# Side-chain replacements in a minibinder against a bacterial phosphoesterase

Target, bacterial phosphoesterase HXTX (possibly a single domain of it): MKTLHPLILTAKIADADLQPFDDLRQKHFPPDRNFLRAHLTMFHRLPGEYIDKIIEDLQDVAEVHSATAEVSGIRHLGAGVAFTITSPELLEIHLRLKQVWRPWLGGQDMQKWQPHITIQNKVSRTTADATYQKLAAEFRPHSIEIVGLDLWRYMGGPWEHNTSQAFRPWLDR

Starting binder, 77 residues: SELSLAERFELIDNMAADLFKGTDIFAEAAGNPDGAAEDFRQAMEENMTPEARELFERLGLKSPDEAAEEFREFLRQ

Predicted starting complex, target first:
Amino acid sequence: MKTLHPLILTAKIADADLQPFDDLRQKHFPPDRNFLRAHLTMFHRLPGEYIDKIIEDLQDVAEVHSATAEVSGIRHLGAGVAFTITSPELLEIHLRLKQVWRPWLGGQDMQKWQPHITIQNKVSRTTADATYQKLAAEFRPHSIEIVGLDLWRYMGGPWEHNTSQAFRPWLDR
Amino acid sequence: SELSLAERFELIDNMAADLFKGTDIFAEAAGNPDGAAEDFRQAMEENMTPEARELFERLGLKSPDEAAEEFREFLRQ
């Protein structure tokens, strides 16, 4: 295995909660630029040579129950649209990992984390304005379930799924 | 020239982080590094911040095209 392939960490959203965002992404993201499904990135670029340590750290922080997150807003990206995500529980996990991984973190990961789910990018400002106006008019805050963490490998282009760390499910009550 | 390759990539990474705050530039590079490099070039031409300008100067870059090429090489790491 090449030790230089960087890793990407995303929050794992329950399938039923992710599907509406992925549907919007399929509709609004330019097809010739759309290589991924909807996702919530936690860390953009981690050192692949330390994957075993990273997996251990993920196992440690994943010893929690499933968390809720709020889809709390919608944001104009200039060339697209994203939904804003708020979750105190996920923020705490992110802060714990950031402290441990700080010497490895790249520029985007050193910034204040602004959790979001992008459903459109790389379109004209006029197209983004229209999408934003429509979605903002329909927008209502709601909850989604975060069920774990997904680790991916950046293979010079595609993301290859490596592992998942599931959170503990709530008892059905 | 006084900067190592690793130091140059760190500065390029920081430029990208500043130019693309609030977006996932690496997600968009996933299947299209040439497109991501072009986006980087355009962001420099349209939205150069004082912070990105400082990094551009520290890298000794002469044009947005040179910066985009270094960003493309950074993505290959």

The site combines target H39, T41 and H44 with basic residues (R33, R45, K122), aromatic residues (Y154, W159) and the stretch from G106 to Q111. The binder meets it mainly through helix 1, helix 2 and their adjoining loops, with further contacts from helices 3 and 5. No binding has been measured: every structure and outcome described here is a computed prediction. Each round is compared with the current lead, initially the starting binder.

## The approach to helix 2 and the outer contacts

In round 1, the G22S and A29R variant is predicted to be far less able to bind the target. In the lead, the backbone of binder G22, in the loop before helix 2, hydrogen-bonds to target R75, and that of A29, in helix 2, to target Y154. The variant cannot be placed reliably, so its contacts are unknown. Serine may restrict the loop, or arginine may be too large for its position; the pair does not distinguish these possibilities.

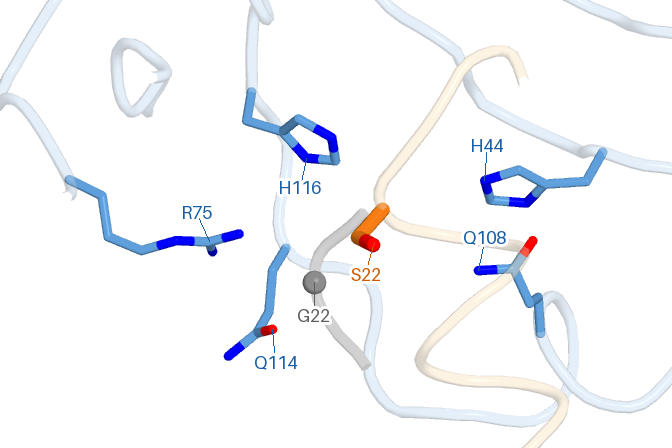
G22S, overlaid on the earlier pose near target R75, Q108 and H116, with the old side chain gray, the new one orange and target residues blue. Dashes in these pictures mark polar contacts in a single prediction; the text goes by what most predictions agree on, which may be fewer bonds.

In round 2, the binder carries K21T and is expected to underperform the current lead. Binder K21, in the same loop, only grazes target Q111, and the variant has no dependable pose. So faint a contact does not explain the loss, although a β-branched threonine might alter the loop's shape.

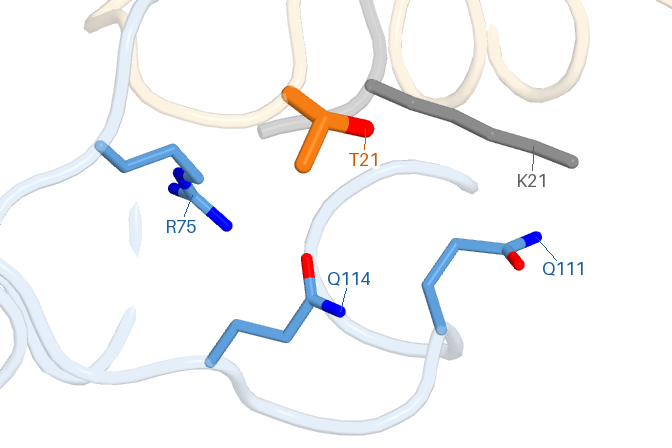
K21T with target R75, Q111 and Q114.

Once D39K and Q77W are made in round 3, the modeled interaction is undermined. Binder D39, in helix 3, forms salt bridges with target R33 and K122, while the terminal Q77 lies lightly against target L4, P6 and R45. No reliable complex emerges. Placing a lysine between basic residues is the likelier cause, but the tryptophan could contribute.

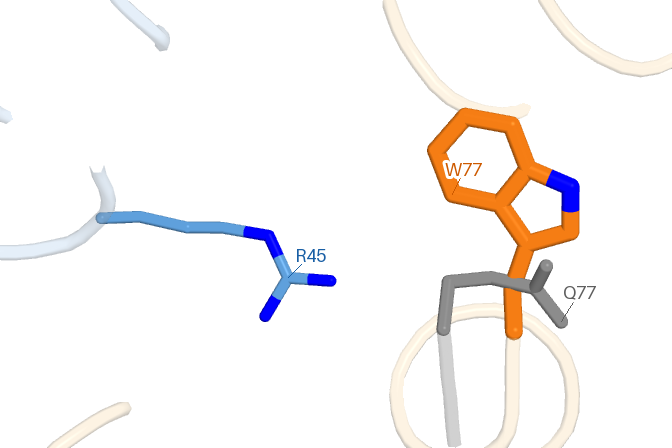
Q77W, overlaid on the earlier pose, beside target R45.

Round 4 models I25N, which appears to impair predicted binding severely. Binder I25, at the start of helix 2, makes only marginal contact with target Q108, and the variant's position is uncertain. The contacts do not account for so large an effect. A polar asparagine may give the helix less support than isoleucine does.

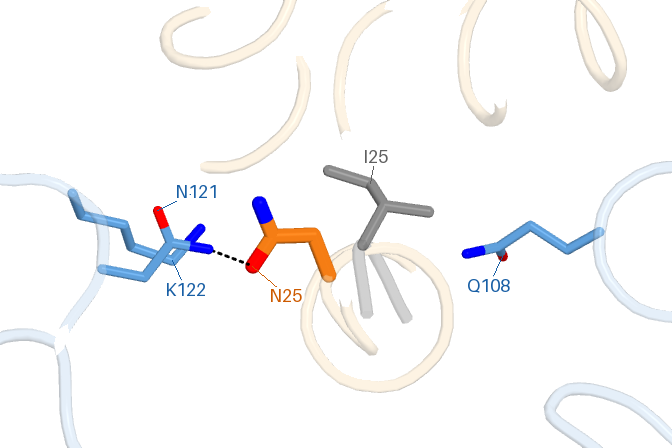
I25N with target Q108, N121 and K122.

When introduced in round 5, L75K greatly weakens computed binding. Binder L75, in helix 5, brushes target R45 and Y154, and no trustworthy pose is found with lysine. The new charge may be repelled by target R45, or the binder may need the leucine for its own packing.

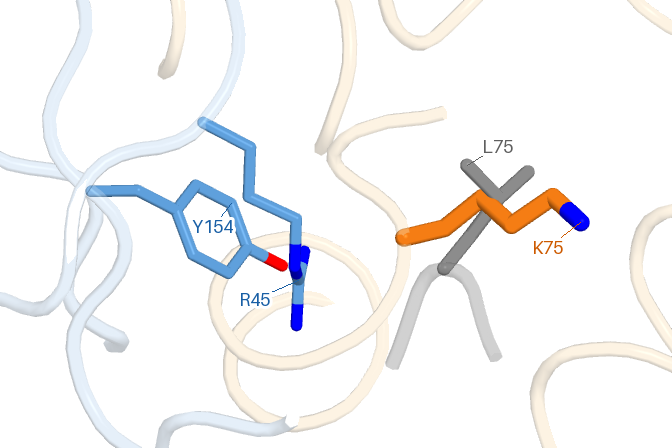
L75K with target R45 and Y154.

## Contacts around target G107 and G157

The G31A variant of round 6 is predicted to be less able to bind the target. Binder G31, in the loop after helix 2, shares a backbone-to-backbone hydrogen bond with target G157. With alanine, the docking becomes uncertain. Even a methyl group may crowd this close approach or disfavor a backbone conformation open to glycine.

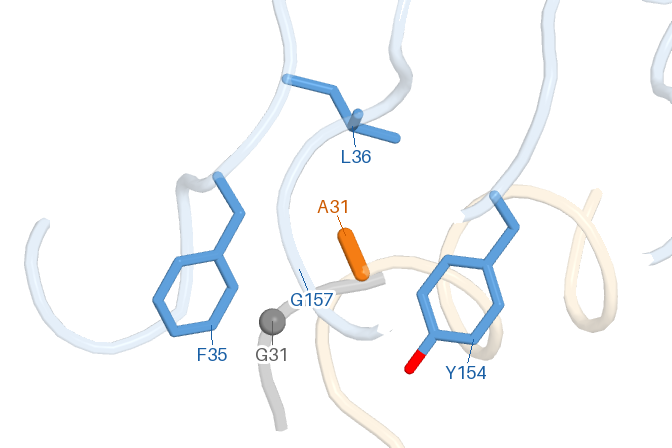
G31A with target F35, L36, Y154 and G157.

In round 7, the binder carrying D13Q and P33M falls far short of the current lead in predicted binding. Binder D13, in helix 1, rests on target G106 and hydrogen-bonds to the backbone of G107. Binder P33, at the start of helix 3, only skims target Y154 and G156. The variant has no reliable pose. The longer, neutral glutamine may lose aspartate's fit, though its effect cannot be separated from that of methionine.

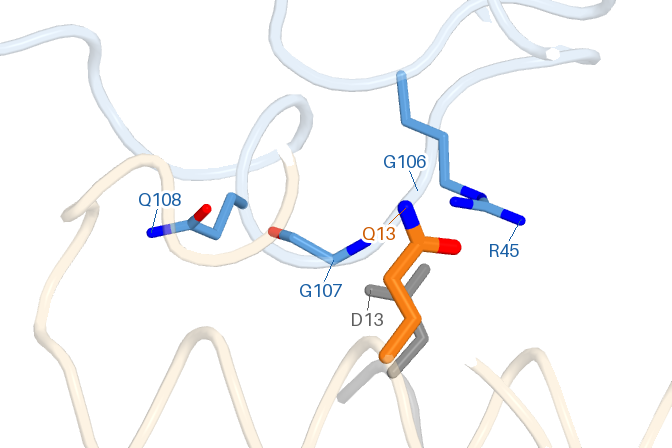
D13Q, overlaid on the earlier pose, with target R45, G106, G107 and Q108.

With T23P and A27E in place in round 8, the modeled interaction is badly undermined. Binder T23, in the loop, lies against target L77 and hydrogen-bonds through its backbone to Q108. Binder A27, in helix 2, sits against target H39 and W159. The variant cannot be docked with confidence, and either replacement could be responsible: proline constrains the backbone and lacks an amide hydrogen, while glutamate brings bulk and charge to a spot filled by a methyl group.

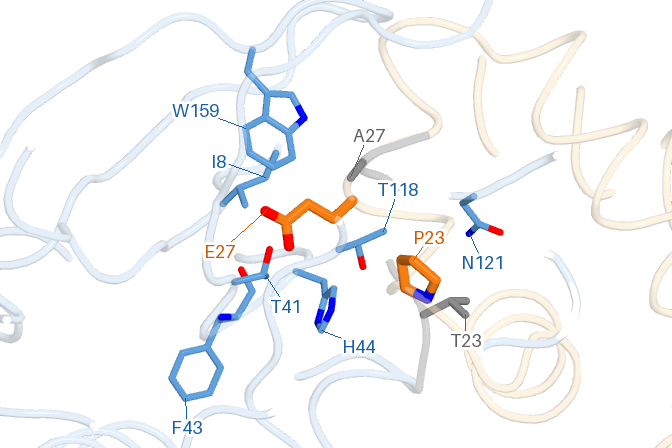
T23P and A27E, overlaid on the earlier pose, with target residues including T41, H44, N121 and W159.

Round 9 models A17E with A36R, and the pair appears to reduce predicted binding sharply. Binder A17, in helix 1, fits against target G107 and Q108, with a backbone hydrogen bond to Q111. Binder A36, in helix 3, is just within reach of target R33. No dependable pose results. Crowding at position 17 and repulsion between the arginines are both plausible. The starting binder remains the lead.

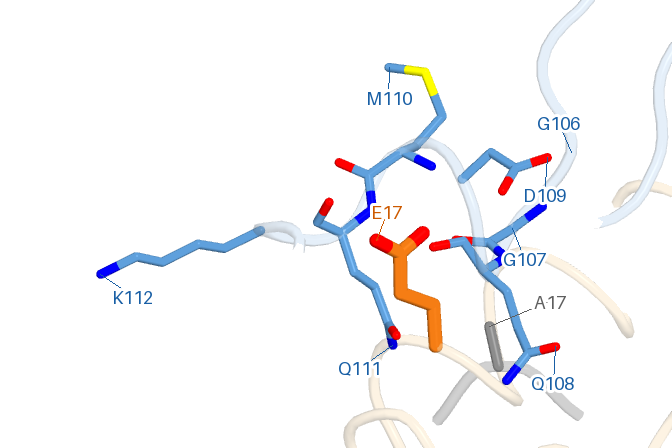
A17E, overlaid on the earlier pose, with target G106 through K112.

## Helix 2 and the start of helix 3

When introduced in round 10, E28L greatly improves predicted binding. Binder E28, in helix 2, contacts target F29, N121 and K122 and hydrogen-bonds to N121. Of these, leucine keeps only the packing against K122.

Elsewhere, binder T23 gains a hydrogen bond to target N121, binder N14 gains one to the backbone of target G107, and binder F26 reaches target P6. The backbone bonds from binder G22 to target R75 and from binder G31 to target G157 are lost. Leucine may suit the hydrocarbon portion of the lysine and avoid the cost of partly burying a carboxylate, allowing the binder to settle differently. E28L is carried forward.

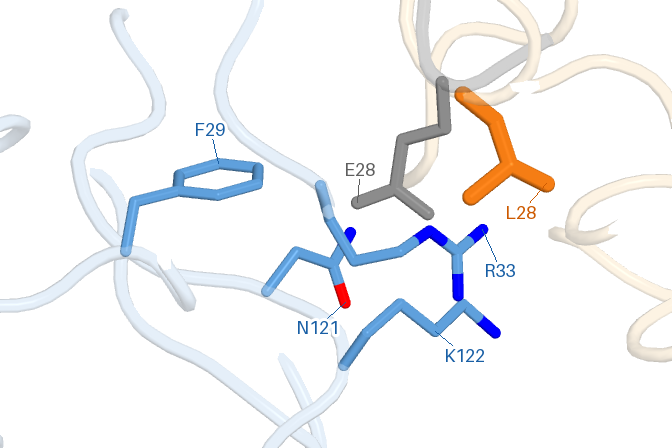
E28L with target F29, R33, N121 and K122.

In round 11, the F26M and G31L variant is predicted to be much less able to bind. In the current lead, binder F26 in helix 2 nestles among target P6, I8, R45 and Y154, and its backbone hydrogen-bonds to W159. Binder G31 now only grazes target F35, G157 and P158. The variant has no reliable placement. Flexible methionine may fill the pocket less well, but the result with G31A also casts suspicion on the leucine.

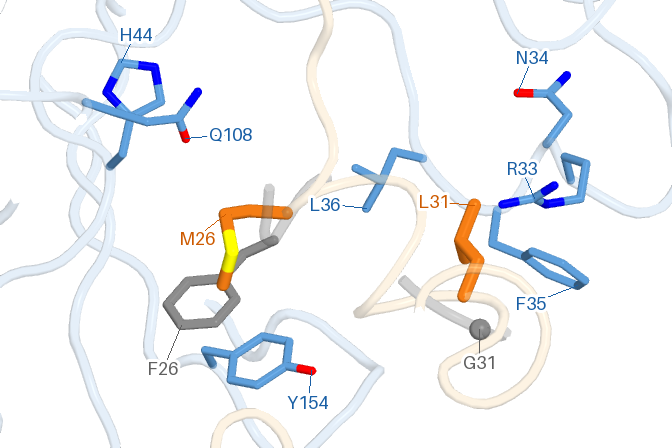
F26M and G31L, overlaid on the earlier pose, with target residues including F35, L36, H44 and Y154.

In round 12, the binder carries P33V and G35S, both in helix 3, and is expected to outperform the current lead. Binder position 33 trades a faint contact with target G156 for one with Y154, and position 35 stays at the margin of target R33. Binder A29 gains a backbone hydrogen bond to target Y154 as L75 loses one. Binder Q77 switches its hydrogen bond from target H5 to T3, and N14 loses its bond to target G107.

These exchanges do not clearly explain the gain, which may reflect a better-seated start to helix 3. Both replacements are carried forward, with neither credited alone.

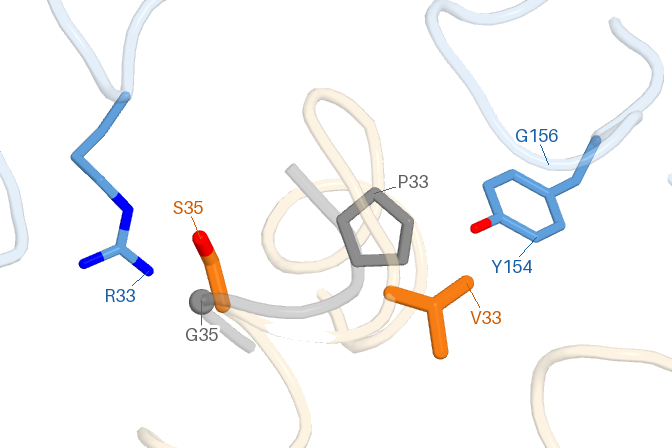
P33V and G35S with target R33, Y154 and G156.

Once E10T and A30N are made in round 13, the computed interaction is much weaker. In helix 1, binder position 10 loses its slight contact with target M1. In the loop after helix 2, N30 keeps alanine's contact with target L36 and adds packing and a hydrogen bond to G157.

Binder N14, L75 and Q77 regain earlier hydrogen bonds, but those from binder D13 to target G107 and from binder T23 to target Q108 disappear, as does the packing of binder D24 on target T41. The added bonds may come at the expense of more central contacts, although the responsible replacement is not isolated.

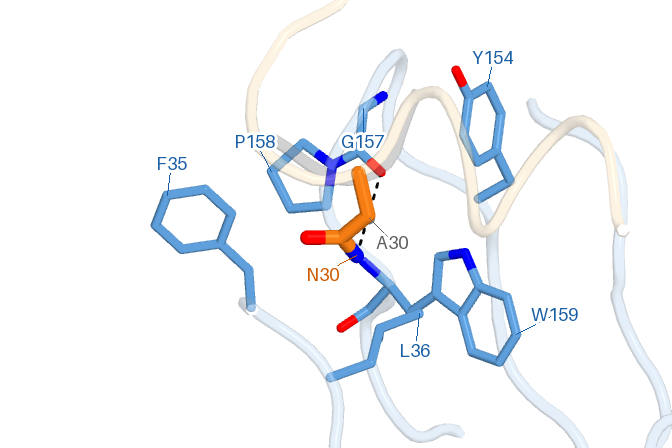
A30N with target L36, G157 and neighboring residues.

Round 14 models F26L with S35E, which appears to enhance predicted binding. Binder L26 retains the packing on target P6, I8, R45 and Y154 and the backbone bond to W159, so an aromatic ring is not required here. Binder E35 turns serine's slight contact with target R33 into packing and a salt bridge. Binder L28 also gains a backbone hydrogen bond to that arginine.

A salt bridge between binder D13 and target R45 is lost, along with the bond from binder Q77 to target T3. The new charge pair is an attractive explanation for the gain, but leucine may contribute too. Both replacements enter the lead.

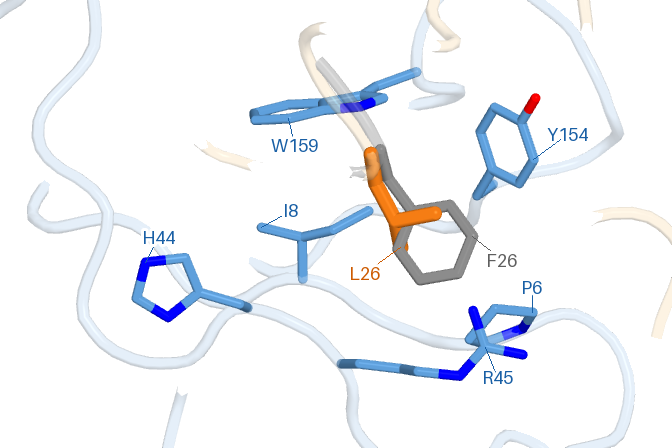
F26L with target P6, I8, H44, R45, Y154 and W159.

## The flanks of helix 2 and the helix 5 contact

When introduced in round 15, F74Q strongly impairs modeled binding. Binder F74, in helix 5, lies against target R45, and the glutamine variant has no dependable pose. An aromatic ring offers arginine a broad surface and possibly a cation–π interaction, which an amide would not replace. The ring may also support the binder's fold.

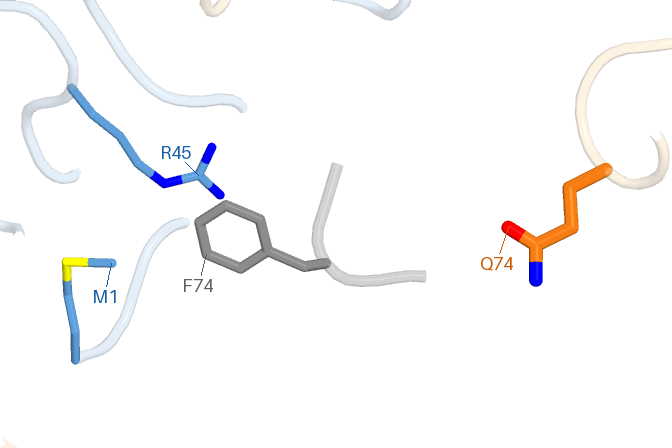
F74Q, overlaid on the earlier pose, with target M1 and R45.

The G31L variant of round 16 is predicted to be far less able to bind. Binder G31 only skirts target F35, G156 and G157, yet leucine leaves the complex without a reliable pose. This replacement could therefore account for the loss in round 11, leaving F26M unresolved. Together with G31A, it suggests that the loop needs glycine's small size or backbone freedom.

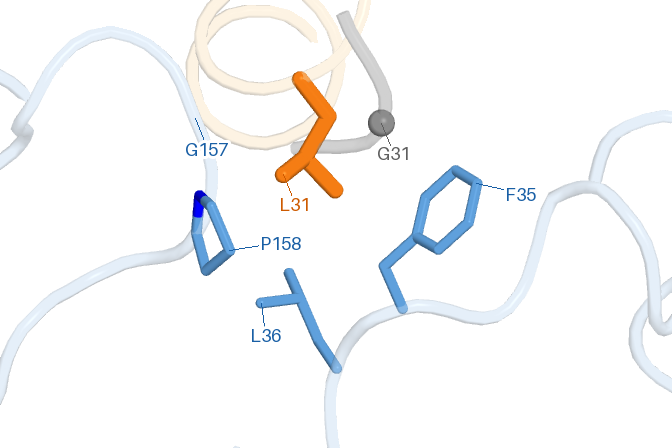
G31L with target F35, L36, G157 and P158.

In round 17, the binder carrying I25F and A29V, both in helix 2, is expected to underperform the current lead by a wide margin. Binder F25 still rests on target Q108 but lacks isoleucine's backbone hydrogen bond to it. Binder V29 keeps alanine's packing and backbone bond with target Y154.

The backbone bond of binder G22 moves from target H116 to R75, binder T23 loses its bond to target N121, and binder D24 no longer packs on target T41. The added bulk at either position may displace the preceding loop.

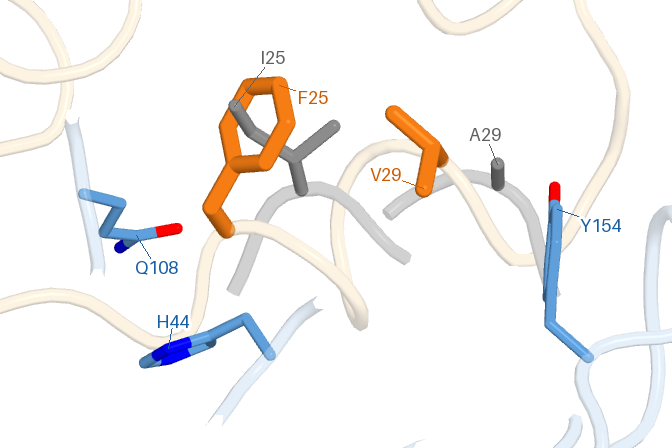
A29V and I25F with target H44, Q108 and Y154.

## The resulting interface

The best design is the lead from round 14, which differs from the start by F26L, E28L, P33V and G35E. It is predicted to bind far better than the starting binder, with a confidently modeled interface.

Final sequence: SELSLAERFELIDNMAADLFKGTDILALAAGNVDEAAEDFRQAMEENMTPEARELFERLGLKSPDEAAEEFREFLRQ

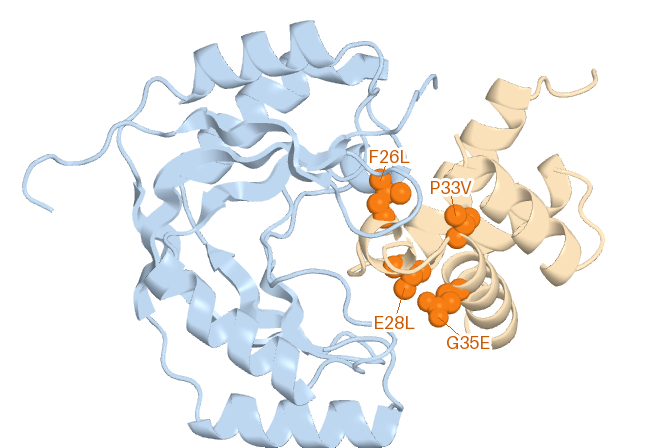
The final complex, with the target pale blue, the binder pale orange and side chains that differ from the start as orange spheres.

The predictions favor an interface centered on binder residues 22–30. Binder G22, T23 and I25 hydrogen-bond to target H116, N121 and Q108, while binder D24, never itself varied, bonds to target T41 and H44. Leucine at binder position 26 suits the pocket formed by target P6, I8, R45 and Y154. Leucine at 28, against target K122, is the clearest single predicted gain. The favored design keeps isoleucine at 25 and alanines at 17, 27, 29 and 30, although those alanines were varied only in pairs with other positions.

Around this center, the models favor acidic binder residues at 35 and 39 facing target R33 and K122, D13 against target G106 and G107, and an aromatic F74 against target R45. They disfavor replacing binder G31, polar or charged replacements for I25, F74 and L75, and threonine at 21. Less certainly, they argue against positive charge near target R33 and K122 and against extra bulk where the binder's backbone approaches the target closely.